# Design review: a minibinder for UPF0758 protein Veis_1654

The target is UPF0758 protein Veis_1654 from Pseudomonadota.

Target sequence: MALKDLPADAQPREKLLARGPATLADAELLAILLRTGIMGKGVLQMAQELLDPPGVDAATGQPTGGFGGIAGLLHASAADLERIKGLGPAKRAELVAVLELARRALAQQLRECAVFDTPDAVKHYLQLQLAAKGHEVFAVLFLDNQNRLLAMEELFRGTLTQTSVYPREVVLHALHHRAAAVVLAHNHPSGSVQPSRADEALTQTLKSTLALVDVRVLDHVIVAPGQALSMAEMGLL

Starting binder: SRRFFIFQFDPNGRFVSVTFEDDGDDDDDDDDVLIRLILRALDFLERAKDDEERAAAASAVRFLARRYRRRRRR

The two are predicted to dock like this:
């Protein structure tokens, strides 16, 4: 269905200009960015399908479906978008660029905020940075004594166990960045954010070790596509 | 005064002791030296065989980290 087939006041561009962007659904905003659909599928339907839940083809193990709303789509790489019919190189590049600008704007807002100690702000930042990765990554946010972000470092890549992350490496980076506090983070590409016993043990080990150098562990956040869990909110710190 | 820890090992590589030493020069430190000493003390903490060794290594880490932070504020 082409956008021109809608009444003028229902067309996404006209609706945005007349009533402002807040009145548009996520799919309508995406349709403006995509501009056109393909034969047999209008741009609005194409946009809605990007937002559909993700799936896996049981026969091939290949990804199917959408990306799980705007949160999931923000983490898609250009490579992840290649499977989407009608999304050629130009459309993929434009979409990735817009989403990258959105990630940067959110990261800048978090960096300028003096209060980077709410779980929701941290969760959003970490979803932008980690949820799109196809493998497990352990990362650390280093904060100053005003809870401003000094740096984010990816310190381990692979299946996370209690012995996967060396406390001395976290301490090294904390001293280098002159951090007063940290937020620990890792992603689960599988989609579950439930903390494992290994996650709890690693958190306690890092908390006690960093306390020796006067660095607080504020949280350990586990991210997956479309989800994040704060261990601090669960009482697990 | 400069303060530092000397870590001693037996021939089998086991931690024996840590000695605190004060050489009387407090203002010429290389940040890299203090960081290396902190990391060595953390390695000893990880290898500690009993609570006595663990406490000694933890004490060394705390002392060196506080010295490193005070130095950076001068």
């Amino acid at each position: 269905m082409a956008l021109k087939d809608l009444p003028a006041d229902a067309q996404p561009r006209e609706k945005l200009l007349a009533r402002g962007p807040a009145t548009l659904a996520d799919a309508e905003l995406l349709a403006i960015l995509l501009r056109t659909g393909i034969m047999g599928k209008g741009v609005l339907q194409m946009a809605q399908e990007l937002l559909d839940p993700p799936g896996v083809d049981a026969a091939t193990g290949q990804p199917t479906g959408g990306f799980g709303g705007i949160a999931g789509l923000l983490h898609a790489s250009a490579a992840d978008l290649e499977r989407i019919k009608g999304l050629g190189p130009a459309k993929r590049a434009e979409l990735v660029a817009v989403l990258e600008l959105a990630r940067r704007a959110l990261a800048q807002q978090l960096r300028e905020c003096a209060v980077f100690d709410t779980p929701d702000a941290v969760k959003h930042y970490l979803q932008l940075q980690l949820a799109a990765k196809g493998h497990e990554v352990f990362a650390v946010l280093f904060l100053d004594n005003q809870n401003r972000l000094l740096a984010m470092e990816e310190l381990f890549r692979g299946t996370l166990t209690q012995t996967s992350v060396y406390p001395r490496e976290v301490v090294l980076h904390a001293l280098h960045h002159r951090a007063a506090a940290v937020v620990l983070a890792h992603n689960h590409p599988s989609g579950s954010v439930q903390p494992s016993r290994a996650d709890e043990a690693l958190t306690q080990t890092l908390k006690s070790t960093l306390a020796l150098v006067d660095v607080r562990v504020l949280d350990h956040v586990i991210v997956a596509p479309g989800q994040a869990l704060s261990m601090a909110e669960m009482g697990l710190l | 005064s400069r303060r530092f820890f000397i870590f001693q090992f037996d021939p089998n590589g086991r931690f024996v002791s840590v000695t605190f030493e004060d050489d009387g020069d407090d203002d010429d430190d290389d940040d890299d030296v203090l960081i290396r000493l902190i990391l060595r003390a953390l390695d000893f903490l990880e290898r500690a065989k009993d609570d006595e060794e663990r406490a000694a290594a933890a004490s060394a880490v705390r002392f060196l980290a506080r010295r490193y932070r005070r130095r950076r504020r001068r």

All structures and binding effects here are model predictions, and experiments might show something different.

## The two binder helices, facing target R168, L175 and L212

Following L39I and L42E, the binder is predicted to bind the target more weakly than the starting design, which remains the parent. In the parent's first helix, L39 rests against target R168 and L172, and L42 against target R168 and V171. The mutant cannot be placed reliably on the target. One plausible cost is burying a carboxylate beside the nonpolar V171, although the effects of the two changes are not separated.

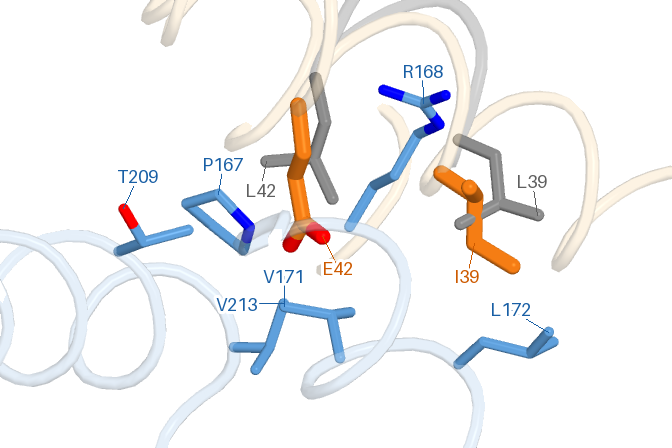
L42E and L39I are laid onto the parent's pose near target R168, V171 and L172, with old side chains in gray, new ones in orange and target residues in blue. Throughout, dashed lines are the polar contacts of just the one model drawn; the text follows the consensus of the predictions, so the two can differ.

The binder with I38Y and R62P is expected to bind less avidly than the parent, and both changes are dropped. Binder I38 normally lies against target L175, while R62, in the second helix, lies against target L212. No dependable binding mode emerges for the mutant. Proline lacks the backbone NH that a helix uses for hydrogen bonding, and tyrosine may be too bulky beside L175, so either could be responsible.

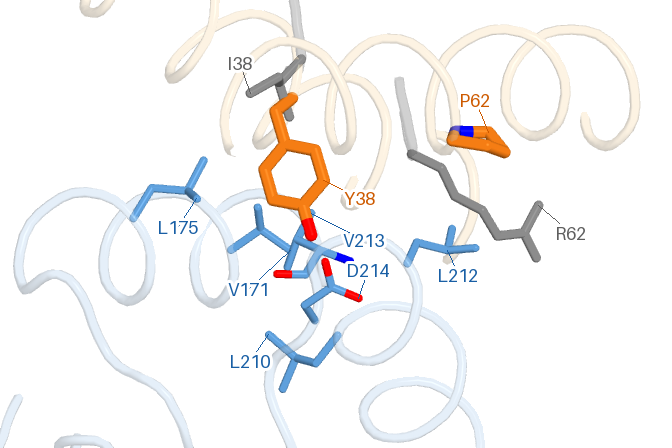
I38Y and R62P are superimposed on the parent's pose, with target residues including L175 and L212.

Making D32E and D43G in the binder is expected to raise affinity, and this mutant becomes the parent. Binder D32 has no steady partner, whereas E32, longer by one methylene, forms a hydrogen bond with target H176. G43 gives up the salt bridge from D43 to target R168 and only grazes that residue.

Contacts also shift elsewhere. Binder I35 settles against target L175, binder E46 packs against target R168, and binder R47 brings its own positive charge near that arginine. Binder R69 loses its hydrogen bonds to the target backbone at A179 and V213. The gain could come from the new bond to H176 or from this wider adjustment.

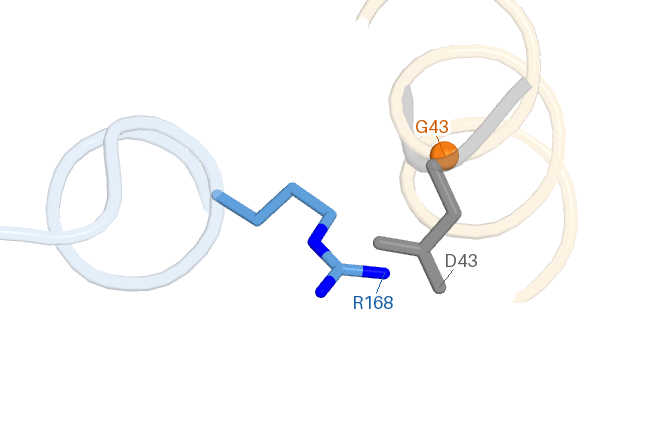
Binder change D43G is shown beside target R168.

Following E21Q and I35V, predicted binding is weaker, so the parent stays. Binder E21 is a loop residue with no lasting target contact, but I35, in the first helix, touches target L175 and H176. Valine is one carbon smaller and may fill that space less well. This is tentative, since the mutant's position on the target is uncertain and E21Q also removes a charge.

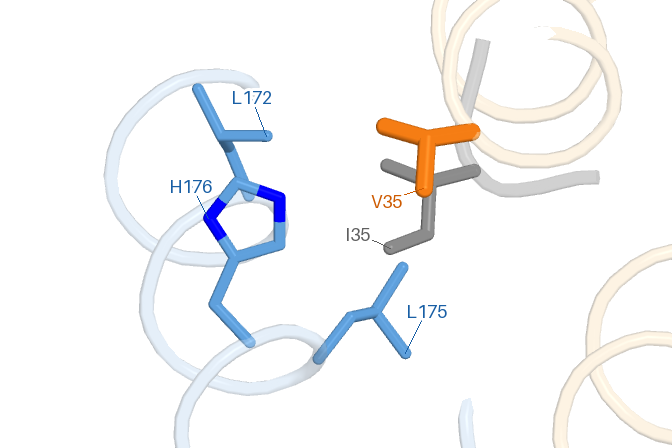
Binder change I35V appears with target L172, L175 and H176.

## The edge around target L175 and R178

The binder with F44Y and R72F should, by prediction, bind more avidly than the parent, and both changes are carried forward. Binder R72, late in the second helix, lies against target R178, bringing two positive charges together. F72 keeps the packing without the repulsion. Binder position 44 makes no steady target contact with either side chain, but an indirect benefit from the added hydroxyl remains just as possible.

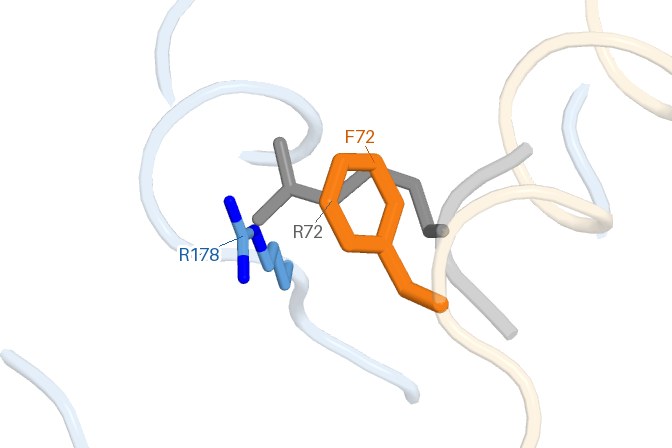
Binder change R72F is shown next to target R178.

D31E and K49E in the binder are expected to lower affinity and are not kept. In the first helix, E31 preserves the salt bridge that D31 makes with target R178, and loop position 49 stays out of contact. Binder A58 gains packing against target L212, but I35 loses target H176 and F72 loses target R178. The longer acid may hold its salt bridge at the expense of nearby packing, though the charge reversal at 49 could also contribute.

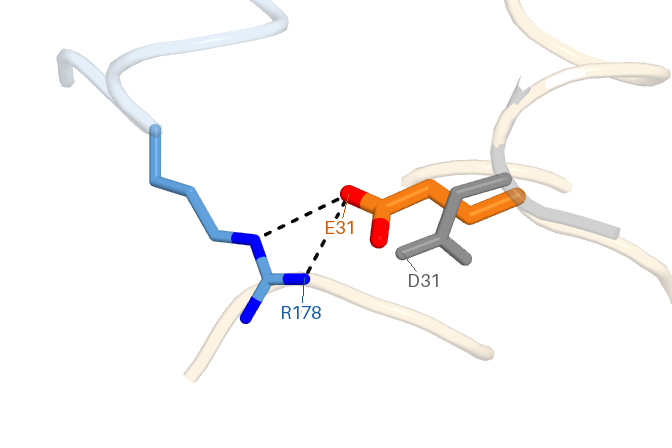
Binder change D31E is drawn with target R178.

Following I35L and Y68M, the binder is predicted to bind far more weakly, and the parent is retained. Both positions meet target L175 in the parent. Binder I35 packs against it and against target H176, while Y68, from the second helix, packs against it and hydrogen-bonds to its backbone. The mutant has no well-defined placement. Both replacements are hydrophobic, which suggests that shape matters around L175, and methionine also cannot donate tyrosine's hydrogen bond.

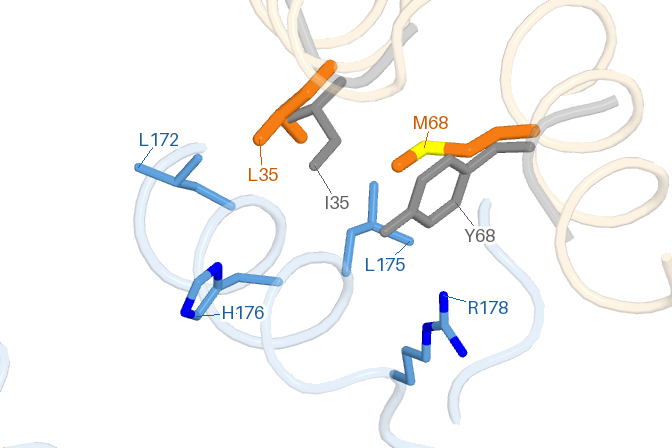
Binder changes I35L and Y68M are shown among target L172, L175, H176 and R178.

## The first helix, against target V171 and H176

The binder with L42F and R74S is expected to bind less avidly than the parent and is set aside. F42 keeps leucine's contacts with target R168 and V171 and extends to target T209, L212 and V213. Position 74, the binder's last residue, has no steady contact before or after. Touching more of the target evidently need not improve a design. The ring may fit awkwardly, but the contacts alone do not explain the loss.

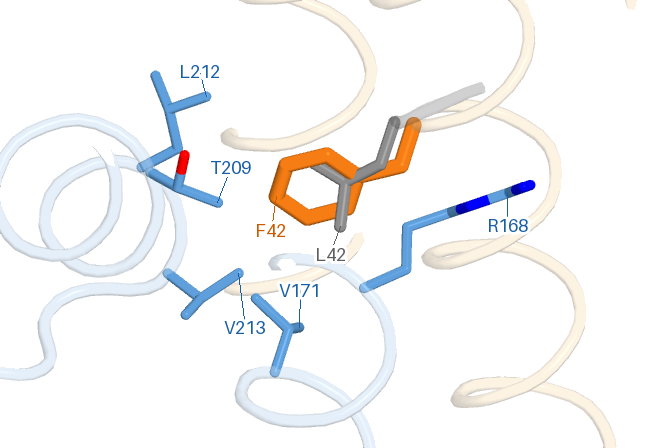
Binder change L42F is shown with target R168, V171, T209, L212 and V213.

E32Q and R74K in the binder are expected to leave affinity about intact, and the parent is unchanged. Q32 loses the hydrogen bond from E32 to target H176, and K74 stays clear of the target as R74 does. That hydrogen bond therefore looks dispensable, which makes it a less convincing explanation for the earlier gain from D32E and D43G.

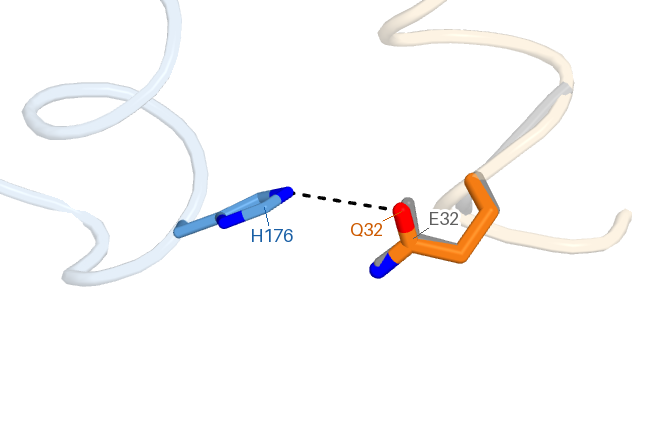
Binder change E32Q appears beside target H176.

## Both helices, from target L212 to R178

Following R62L and Y68I, computed binding is far weaker, and neither change is kept. In the parent, binder R62 packs against target L212, and Y68 provides packing and a backbone hydrogen bond at target L175. The mutant's contacts cannot be read with confidence. Isoleucine branches close to the backbone and may suit this helical site poorly, but replacing R62 could matter as much.

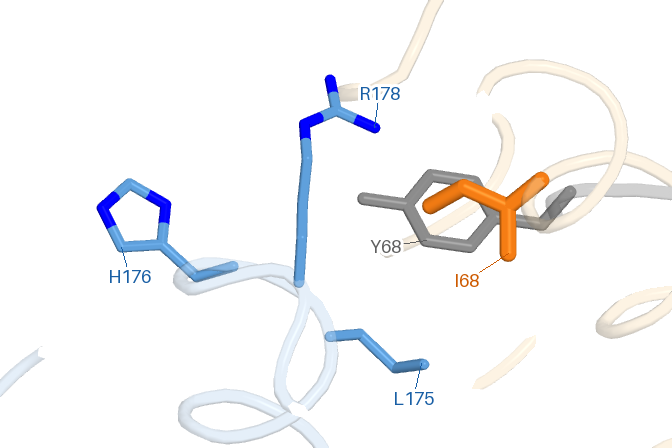
Binder change Y68I is drawn near target L175, H176 and R178.

The binder with E32D and L42F is predicted to bind less avidly than the parent, which stays in place. D32 no longer bonds to target H176, and F42 adds target T209 to the existing contacts with R168 and V171. Meanwhile, binder I35 loses target H176 and binder L39 loses target R168. Both mutants containing F42 fare worse, and losing the H176 bond is tolerated with Q32, so phenylalanine is the likelier cause, perhaps by disturbing how the first helix sits.

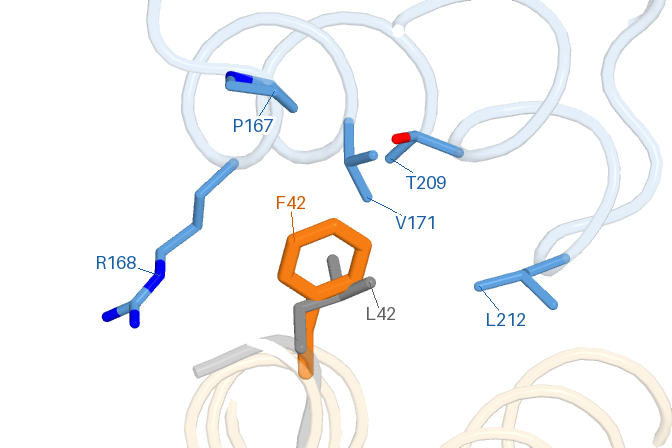
Binder change L42F is shown among target P167, R168, V171, T209 and L212.

A58E and F72R in the binder are expected to leave affinity much as it is, so the parent stands. In the second helix, A58 only brushes target L212, whereas the longer E58 packs against it. R72 makes just a glancing contact with target R178, where F72 packs, and binder I35 loses target H176. Gains and losses may cancel, or phenylalanine at 72 may matter less than its arrival alongside F44Y suggests.

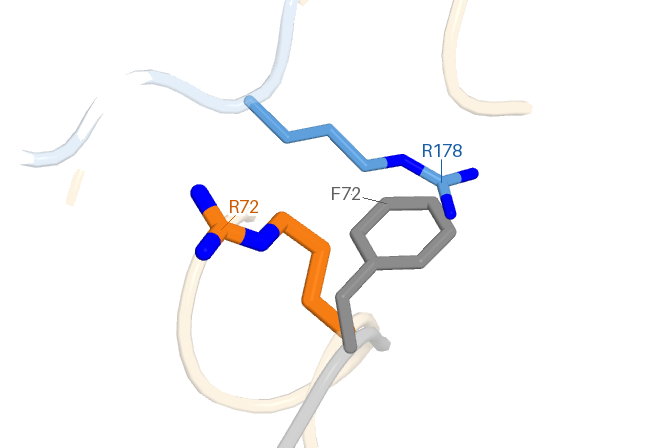
Binder change F72R appears with target R178.

Following Y68L and F72R, the binder is predicted to bind more strongly, and this mutant becomes the parent. L68 still packs against target L175 but cannot make tyrosine's hydrogen bond to its backbone. R72 now bonds to that backbone instead and also lies against target R178, despite their like charges.

The two residues appear to share the work of Y68, with leucine supplying the nonpolar surface and arginine the hydrogen bond donor. R72 makes no such bond in the designs that retain Y68, so the benefit may depend on the pairing.

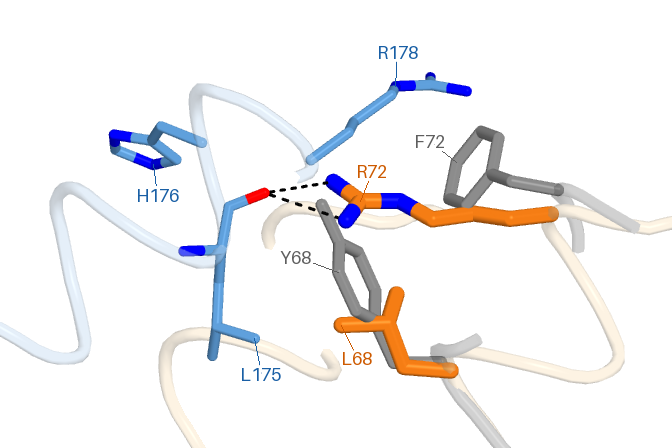
Binder changes F72R and Y68L are shown with target L175, H176 and R178.

## The binder's loops and strand

The binder with P11E and K49E is expected to bind about as avidly as the parent, and the changes are not adopted. Both lie in loops, and neither has a steady target contact before or after. Added negative charge seems tolerated here, which points toward D31E as the more likely liability in its earlier pairing with K49E.

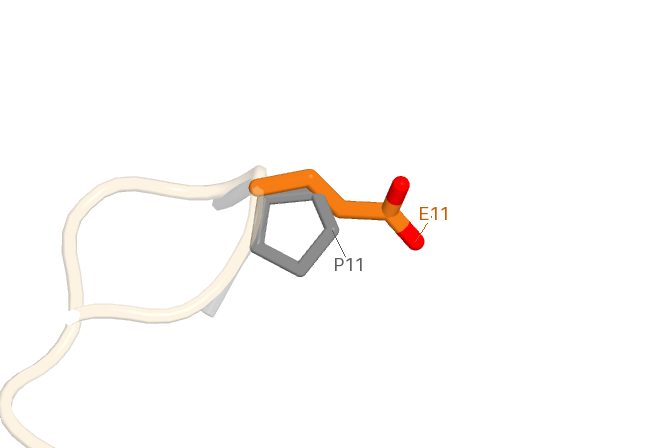
Binder change P11E is shown, with no target residue near enough to draw.

F4R and F20P in the binder are expected to raise affinity, and both pass into the new parent. Position 4 is in a loop and position 20 in the second strand, and neither engages the target in either design. The contacts offer no explanation. Replacing two aromatic side chains might alter how this part of the binder folds, but that is conjecture, and neither change can be credited alone.

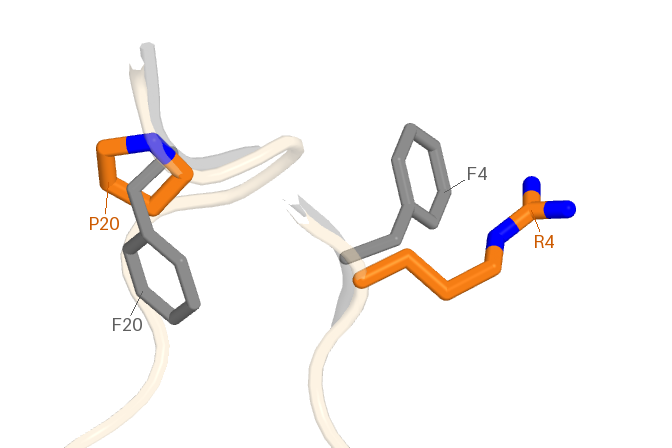
Binder changes F4R and F20P are shown, with no target residue close enough to appear.

## The helices around target R168, and their other faces

Following D29E and R47A, the binder is predicted to bind about as strongly as before, and the parent is kept. Loop position 29 has no steady target partner with either acid. In the first helix, A47 removes the positive charge that R47 holds near target R168 and makes no contact of its own. That apparent repulsion probably costs little, perhaps because water screens it or binder E46 offsets it.

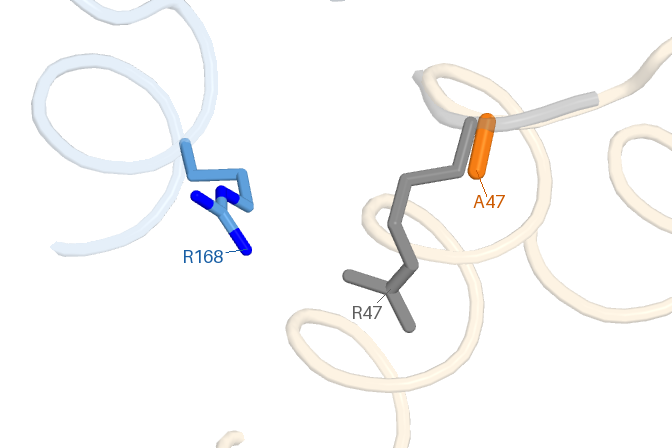
Binder change R47A is drawn beside target R168.

The binder with L39I and L42Y should roughly match the parent in predicted affinity, and does not replace it. I39 keeps target L172 and trades target R168 for V171. Y42 retains target R168 and V171, reaches T209, L212 and V213, and hydrogen-bonds to the backbone of T209. Binder L68, however, loses its packing against target L175.

The hydroxyl's bond may compensate for a ring that otherwise fits poorly, which would explain why tyrosine fares better than phenylalanine, although the accompanying change and the parent also differ. Tolerance of L39I here suggests that L42E is the main problem in the first mutant.

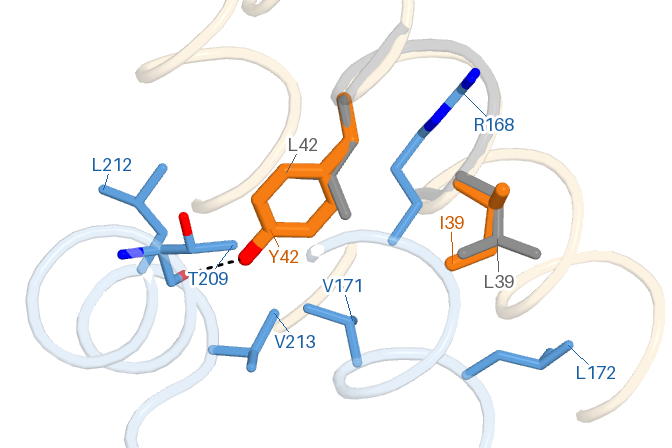
Binder changes L42Y and L39I are shown with target R168, V171, L172, T209, L212 and V213.

L37A and F63M in the binder are expected to leave affinity essentially intact, and the parent is retained. Position 37 lies in the first helix and position 63 in the second, but neither the old nor the new side chains hold a contact with the target. These helix positions seem more forgiving than those that face target L175.

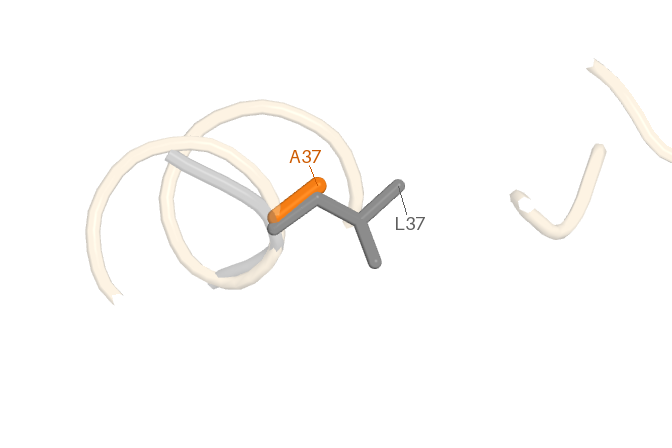
Binder change L37A is shown, with no target residue within drawing distance.

## The whole interface

The best design overall is the parent established by F4R and F20P. It carries F4R, F20P, D32E, D43G, F44Y and Y68L, with position 72 back at its original arginine. It is predicted to bind far better than the starting design, and its interface is modelled with confidence.

Final binder: SRRRFIFQFDPNGRFVSVTPEDDGDDDDDDDEVLIRLILRALGYLERAKDDEERAAAASAVRFLARRLRRRRRR

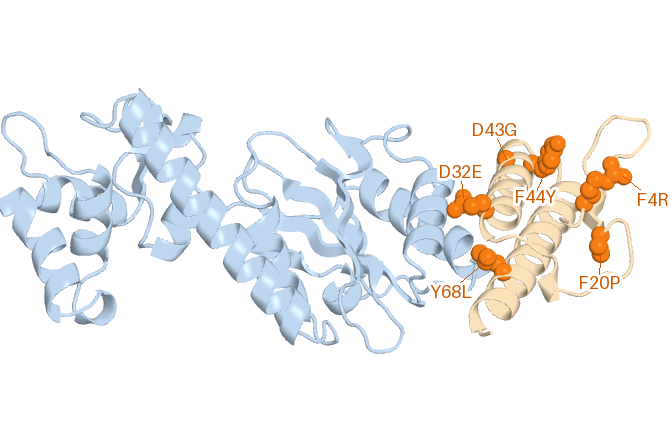
The final complex is shown with the target in pale blue, the binder in pale orange and the side chains that differ from the start as orange spheres.

The predictions favor two helices that present mostly aliphatic side chains to the target. Binder I35, I38 and L68 gather around target L175, while binder L39 and L42 cover target R168, V171 and L172. On the second helix, A58, V61 and R62 meet target L212, and A65 meets target V213. Leucine at 68 is favored together with arginine at 72, which hydrogen-bonds to the target backbone at L175.

Around this core, the favored design has salt bridges from binder D31 to target R178, binder E46 to target R168, and binder R69 to target D214. Binder positions 46, 61, 65 and 69 are never varied, so their roles rest on modelled contacts alone. The hydrogen bond to target H176 and the salt bridge from binder position 43 both appear dispensable, and nearby like charges at binder 47 and 72 are tolerated.

The predictions argue against glutamate or phenylalanine at binder 42, although tyrosine is tolerated there alongside I39. They also disfavor mutants carrying glutamate at 31, valine or leucine at 35, tyrosine at 38, proline or leucine at 62, and methionine or isoleucine at 68. Each of these comes paired with another change, so individual blame is uncertain. The largest predicted losses both involve side chains facing target L175, where even a swap that keeps the surface hydrophobic calls for care.